Researcher: The target is a DUF1652 domain-containing protein from Pseudomonas: MFLSALELRNIIESSFLPRRCQCTLSPDMSMTVKVYADGETDQLDLVKTGIDAHQLNGCREINELIAVLRTDLQKHYTEPGHNQGLRKAF

The starting nanobody, numbered sequentially along its chain, is: QVQLQESGGGLVQAGGSLRLSCAASGTTSNINMMGWYRQAPGKERELVASIYKSSFILYADSVKGRFTISRDNAKNTVYLQMNSLKPEDTAVYYCAVVESPKTDPGGPKAYWGQGTQVTVSS

In silico complex, binder last:
């Protein structure tokens, strides 16, 4: 691994600036990334849990993770009926 | 305190190239991460490219293969070579220096330049 846990978190969190981003890495190498709504609020626009950080050992892997997170963040804004996917069965 | 000075922006036709420079001065002893962010009208500021120390490089997908970030550690200067420019690259480009956060939840602290305008005409 090229990076310490702190360095990995720093790289991921800074990639979302100026948005507030909190990246936490547990001792078992499970990672959670939270991206907050713009402004001074605790509202979350993205929460990604269960990321396996064992595989985040190089530039390619980290770039790919960030790209996935950005895609997921954009889906949050572009799918204004995400919870409307529930079936209306009768 | 870190002060940042950007240069190299301007107007260019699509397909053209520009090279941005950003020199950091002041209290620079802990600068490990430098980067370029951009903000187009009506959009949020977003990462374009960053370099951690001298070798760990990230690019936004939209610029990968067209833009190259590099760094001169002796001068505390970061560069962005922008090739094959497109109208959608039009934005104010900001240089940033990012302090390494500790383990607390405060997140990284960035020092921003004033920005340099890049305009790509079709």
């Amino acid at each position: 691994m090229f990076l310490s846990a702190l360095e990995l978190r720093n790289i991921i969190e800074s990639s979302f600036l100026p948005r507030r981003c909190q990246c936490t890495l547990s001792p078992d190498m499970s990672m959670t990334v939270k991206v907050y709504a713009d402004g001074e609020t605790d509202q979350l626009d993205l929460v990604k849990t269960g990321i396996d950080a064992h595989q985040l050992n190089g530039c390619r892997e980290i770039n790919e993770l960030i790209a996935v997170l950005r895609t997921d963040l954009q889906k949050h804004y572009t799918e204004p009926g995400h919870n409307q996917g529930l079936r209306k069965a009768f | 305190q870190v002060q940042l000075q950007e240069s190299g922006g301007g107007l260019v036709q699509a397909g053209g190239s520009l090279r941005l420079s950003c020199a950091a001065s002041g209290t620079t002893s802990n600068i490990n991460m430098m980067g370029w962010y951009r903000q187009a009208p009506g959009k949020e500021r977003e990462l374009v490219a960053s370099i951690y120390k001298s070798s760990f490089i990230l690019y936004a997908d939209s610029v990968k293969g067209r833009f190259t970030i590099s760094r001169d550690n002796a001068k505390n200067t970061v560069y962005l070579q922008m090739n094959s420019l497109k109208p959608e690259d039009t934005a104010v480009y900001y240089c940033a220096v990012v302090e390494s956060p500790k383990t607390d939840p405060g997140g990284p602290k960035a020092y921003w330049g004033q920005g340099t305008q890049v305009t790509v005409s079709s």

Modeller: All the structures and binding effects here come from computation, not measurement.

Researcher: What do the mutations Y52G and L58Y, both in the binder's CDR2, do together?

Modeller: Predicted affinity stays about the same, so the starting design remains the incumbent, the best so far. Binder Y52 lies against target L3, E7 and I11 and hydrogen-bonds to E7, all of which glycine gives up. Tyrosine at 58 keeps leucine's contacts with target N63 and I66 but loses I11. Binder K53 also loses its salt bridge to target E7, while binder S54 and N32 gain hydrogen bonds to target E7 and N10, respectively. Those gains may offset the losses.

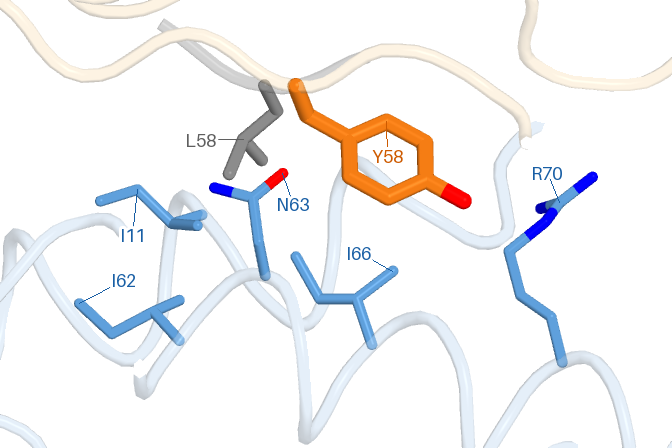
Binder mutation L58Y is shown with the old side chain in gray, the new one in orange, and target I11, I62, N63, I66 and R70 in blue. Each close-up shows one of several predicted models, with close polar atoms joined by dashes; only those that persist from model to model count as bonds in the text.

Researcher: What about L58V, with E99Y in CDR3?

Modeller: This pair is expected to help, and the variant becomes the incumbent. The smaller valine still touches target N63 and I66, though no longer I11. Binder E99 only grazes target N10, and its tyrosine replacement finds no lasting partner. Binder P101 also loses contact with target N10. These contacts don't explain the gain, and neither mutation can be credited alone.

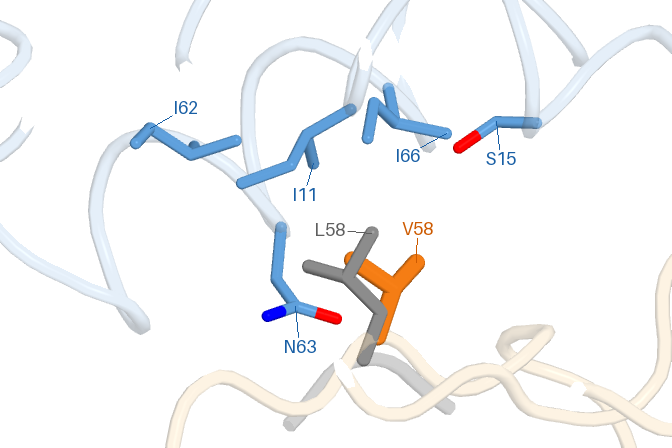
Binder mutation L58V is shown with target I11, S15, I62, N63 and I66.

Researcher: How does M33F in CDR1 fare alongside V98I and S100L in CDR3?

Modeller: The variant is far less likely to bind, by the model, and is dropped. In the incumbent, binder M33 rests on target I11, binder V98 meets target L17, and binder S100 hydrogen-bonds to target N10. The variant cannot be placed reliably, so its contacts are unknown. Every replacement is larger, and leucine lacks serine's hydroxyl, so crowding or a lost hydrogen bond could be responsible.

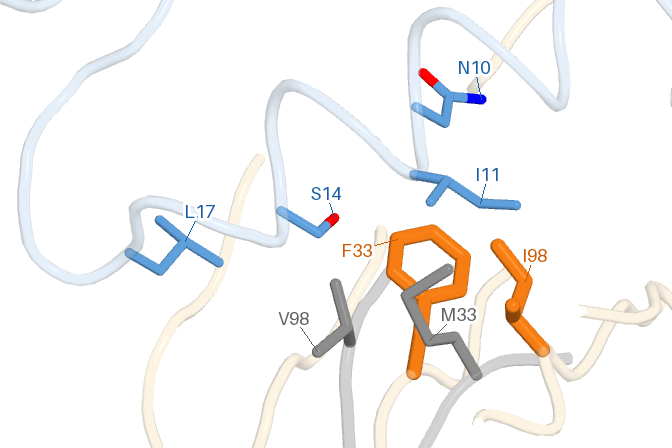
Binder mutations M33F and V98I appear with target N10, I11, S14 and L17.

Researcher: And F56W alone, in CDR2?

Modeller: Predicted affinity increases, making this the new incumbent. Binder F56 sits in a largely nonpolar patch formed by target M1, L3, I11, G58, C59 and I62, where loop and helix residues meet. Tryptophan keeps those contacts and also reaches target N57. Its larger ring system probably covers the patch more fully.

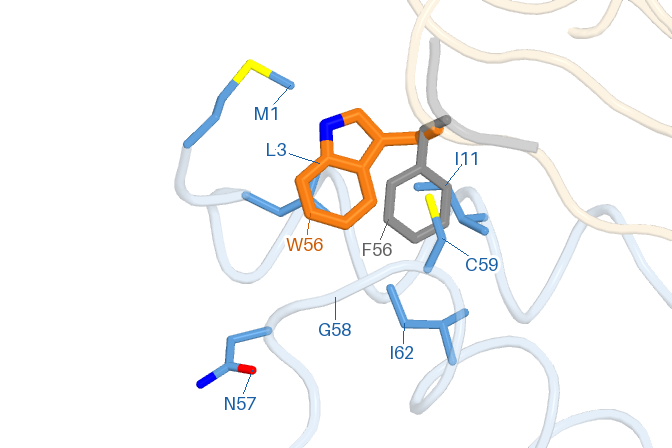
Binder mutation F56W is shown among target M1, L3, I11, N57, G58, C59 and I62.

Researcher: What does P105S do in CDR3?

Modeller: It is predicted to be harmless but no improvement, so the incumbent stays. Neither proline nor serine here holds a contact with the target. Nearby, binder S100 settles against target N10, and binder P108 trades target S14 for L17, with no apparent net effect.

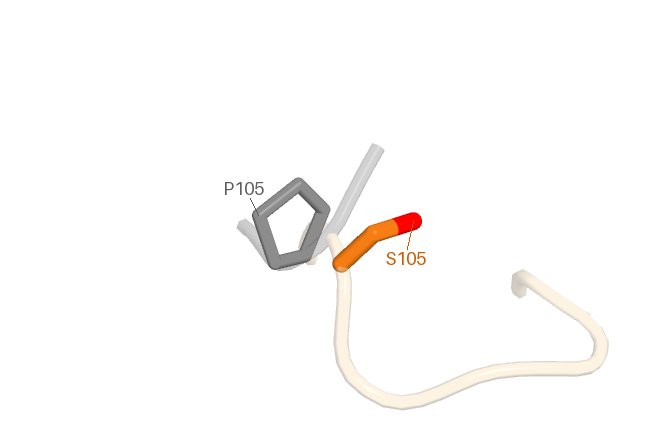
Binder mutation P105S is shown with no target residue close enough to draw.

Researcher: What happens with Y59L in CDR2?

Modeller: Computed binding hardly moves, and the incumbent keeps its tyrosine. Binder residue 59 hydrogen-bonds to target N63 through its backbone, before and after. That bond needs no particular side chain, which probably explains the tolerance.

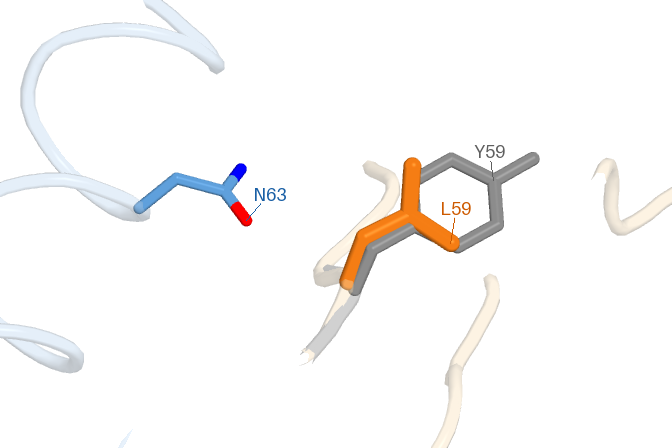
Binder mutation Y59L appears beside target N63.

Researcher: How about Y52L by itself?

Modeller: Computed binding goes down sharply, and the mutation is not kept. Leucine still touches target E7 and I11, but loses L3 and the hydrogen bond to E7. The salt bridge from binder K53 to target E7 goes too, as do the contacts of binder M33 with target I11 and binder W56 with target N57. In return, binder S54 bonds to target E7 and binder V58 reaches target I11. It is tempting to blame the lost bonds to E7, but the earlier Y52G variant loses them without a net penalty. The cost seems to depend on the replacement and its neighbours.

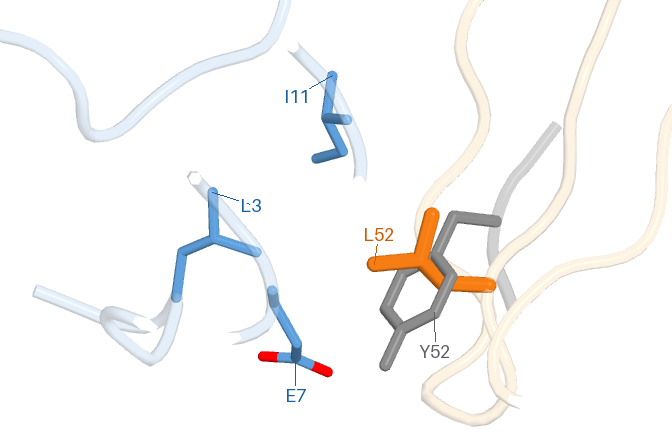
Binder mutation Y52L is shown with target L3, E7 and I11.

Researcher: What comes of combining W56F, V58N and S100E?

Modeller: The combination is expected to hurt, so the incumbent stands. The binder shifts on the target. Phenylalanine at 56 loses target L3, N57 and G58 while picking up N63. Asparagine at 58 exchanges nonpolar contact with target I66 for hydrogen bonds to N63 and R70, and glutamate at 100 loses serine's bond to target N10. Undoing F56W plausibly contributes, though the effects can't be separated. New hydrogen bonds do not guarantee a better prediction.

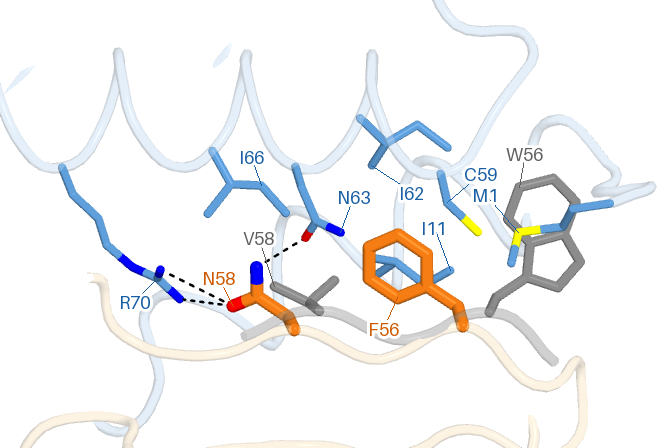
Binder mutations W56F and V58N appear with target M1, I11, C59, I62, N63, I66 and R70.

Researcher: And W56R and V58T, with A110L in CDR3?

Modeller: These are predicted to be very harmful, and none is carried forward. No dependable bound arrangement emerges. In the incumbent, binder W56 covers the nonpolar patch, binder V58 touches target I66, and binder A110 only brushes target L17. A charged arginine would probably suit that patch poorly, and threonine adds polarity beside target I66, but no mutation is isolated here.

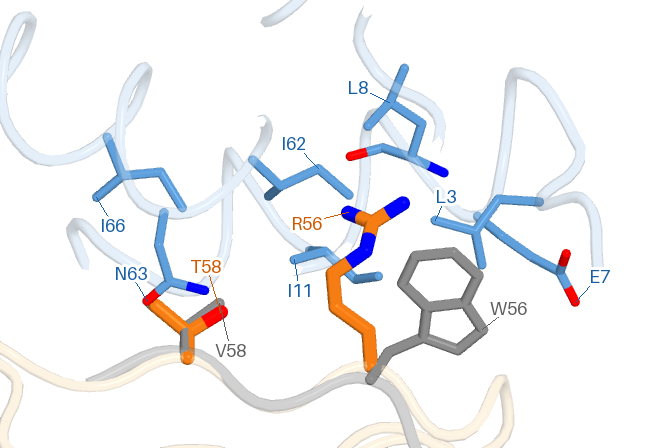
Binder mutations W56R and V58T are laid onto the earlier design's pose, with target L3, E7, L8, I11, I62, N63 and I66.

Researcher: What is the effect of P108G in CDR3?

Modeller: Predicted affinity decreases greatly, so proline stays. Its ring lies against target E13 and S14 on a helix, whereas glycine makes no stable contact. Farther away, binder M33 loses target I11, and binder Y52 loses target L3 and its bond to E7, although binder P101 and A110 gain contacts. Proline restricts the backbone and glycine frees it, so P108 may both supply contact surface and hold CDR3 in shape.

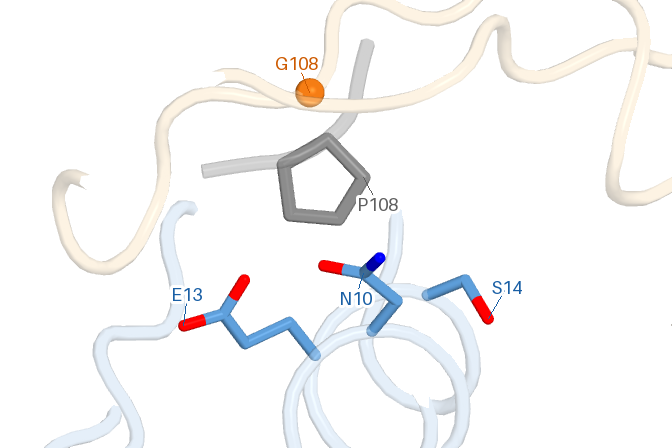
Binder mutation P108G is shown with target N10, E13 and S14.

Researcher: How do Y52W, S55G and W56F work together in CDR2?

Modeller: The variant is about as likely to bind as the incumbent, by the model, and doesn't replace it. Tryptophan at 52 keeps target I11 but moves from L3 and E7 to N10 and S14. Binder S54 bonds to target E7 as binder K53 loses its salt bridge. Position 55 stays at the margin, and phenylalanine at 56 gives up target N57 and G58. Since F56W is favored on its own, the other mutations may compensate for its reversal.

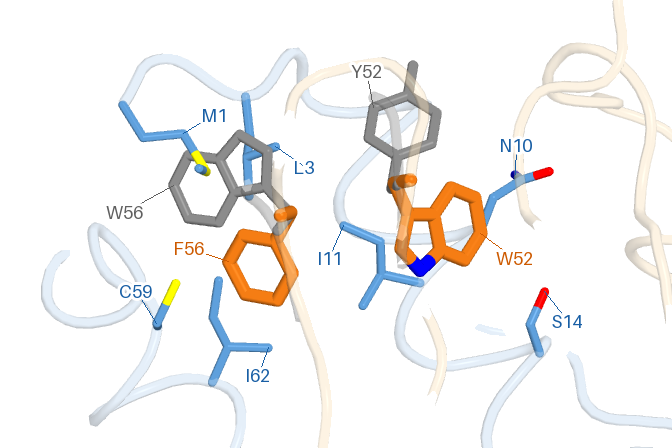
Binder mutations W56F and Y52W appear with target M1, L3, N10, I11, S14, C59 and I62.

Researcher: What about S55T with I57E, also in CDR2?

Modeller: The pair is predicted to be harmless, with no gain to displace the incumbent. Serine at 55 skims target M1 and C59, and threonine skims only C59. Binder residue 57 keeps its backbone hydrogen bond to target N63, which may be why even a change from nonpolar to charged is tolerated.

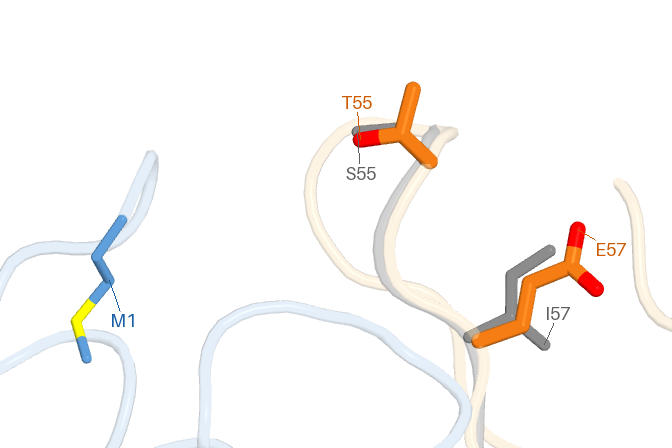
Binder mutations I57E and S55T are shown with target M1.

Researcher: What happens when Y52K joins G106P and P108N in CDR3?

Modeller: This is expected to hurt badly, and the incumbent is retained. The variant has no trustworthy placement from which to read contacts. It removes the tyrosine that bonds to target E7 and the proline that rests on target E13 and S14, while restricting the backbone at binder 106, where glycine has no regular partner. The single mutations at 52 and 108 make both positions suspects, without clearing G106P.

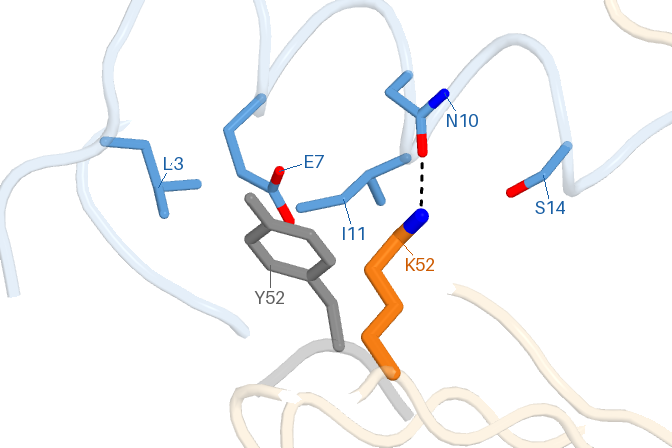
Binder mutation Y52K appears with target L3, E7, N10, I11 and S14.

Researcher: And S55T, Y59N and V98I together?

Modeller: Computed binding goes up, and this variant becomes the incumbent. Binder T55 only grazes target C59, and binder N59 keeps the backbone bond to target N63. Isoleucine at 98, a carbon larger than valine, retains target L17 and adds S14, while binder W56 loses target N57. Better filling at 98 is a plausible explanation, though this variant doesn't isolate it. It does show that V98I can be accommodated without its earlier companions, M33F and S100L.

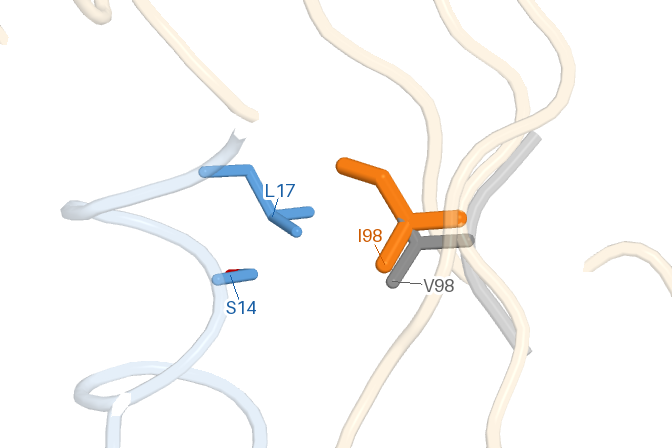
Binder mutation V98I is shown with target S14 and L17.

Researcher: What does the reversal N59Y do?

Modeller: Predicted affinity is essentially unchanged, so the incumbent keeps N59. The backbone bond to target N63 persists with tyrosine, as it does with asparagine and leucine. This suggests that Y59N is not needed for the preceding gain.

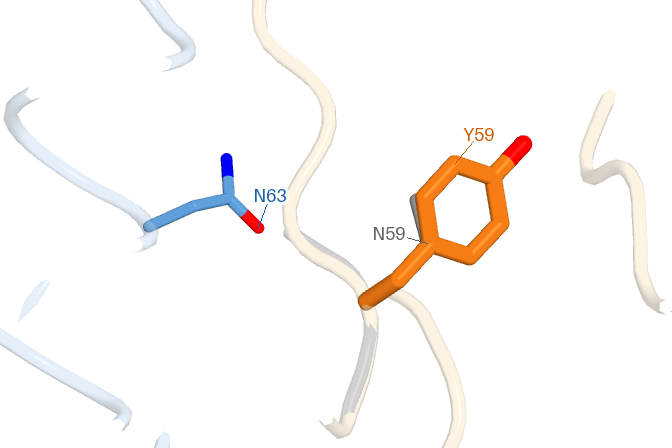
Binder mutation N59Y appears beside target N63.

Researcher: And the reversal T55S?

Modeller: Computed binding holds level, and T55 stays. Either side chain makes only glancing contact with target C59. With both reversals neutral, V98I is the likeliest source of that gain, although this is an inference by elimination.

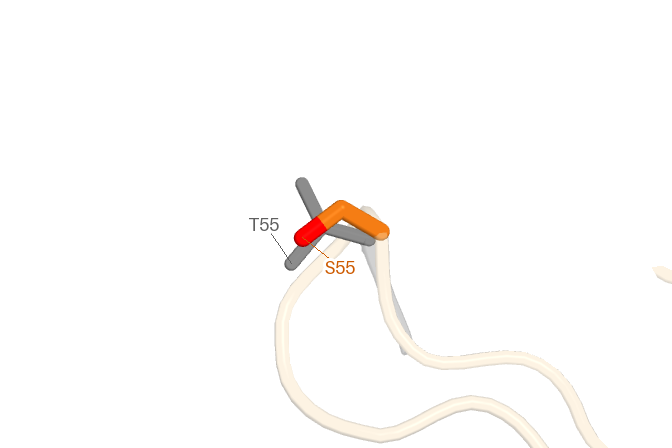
Binder mutation T55S is shown with no target residue near enough to draw.

Researcher: Which design comes out best overall?

Modeller: The incumbent carrying S55T, F56W, L58V, Y59N, V98I and E99Y, which is far more likely to bind than the starting design, by the model. Its sequence is: QVQLQESGGGLVQAGGSLRLSCAASGTTSNINMMGWYRQAPGKERELVASIYKSTWIVNADSVKGRFTISRDNAKNTVYLQMNSLKPEDTAVYYCAVIYSPKTDPGGPKAYWGQGTQVTVSS

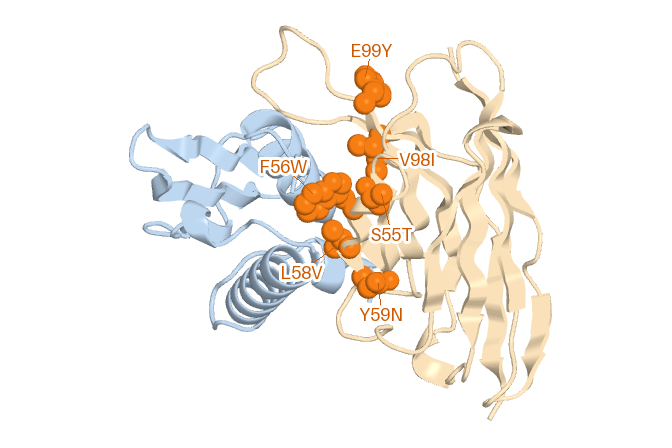
The whole final complex is shown with the target in pale blue, the binder in pale orange, and side chains that differ from the start as orange spheres.

Researcher: What does this target want from a binder?

Modeller: The predictions favor a large aromatic side chain at binder 56, preferably tryptophan, over the patch around target L3, I11 and I62. They favor proline at 108 against target E13 and S14 and, less directly, isoleucine at 98 against target S14 and L17. A compact nonpolar valine at 58 suits target I66, though its benefit is not separated from that of E99Y. Tyrosine is the best-supported choice at 52, combining packing with a bond to target E7. Glycine and tryptophan are tolerated there in combinations, but leucine alone is strongly disfavored.

Around these, the best design keeps binder M33 on target I11, binder K53 paired with target E7, and binder S100 bonded to target N10. Its framework also takes part: binder Y37, R45, L47 and W112 cover target S14, S15, L17 and P18, while binder E44 and E46 form salt bridges with target R19 and R70. No variant tests those framework positions. Binder 57 and 59 hold target N63 through the backbone and accept the side chains tried, as do the peripheral positions 55 and 105.

The predictions argue against glycine at 108. With less certainty, because the mutations come in groups, they also disfavor a charge at 52 or 56, asparagine or threonine at 58, extra bulk at 33, and replacing the serine at 100.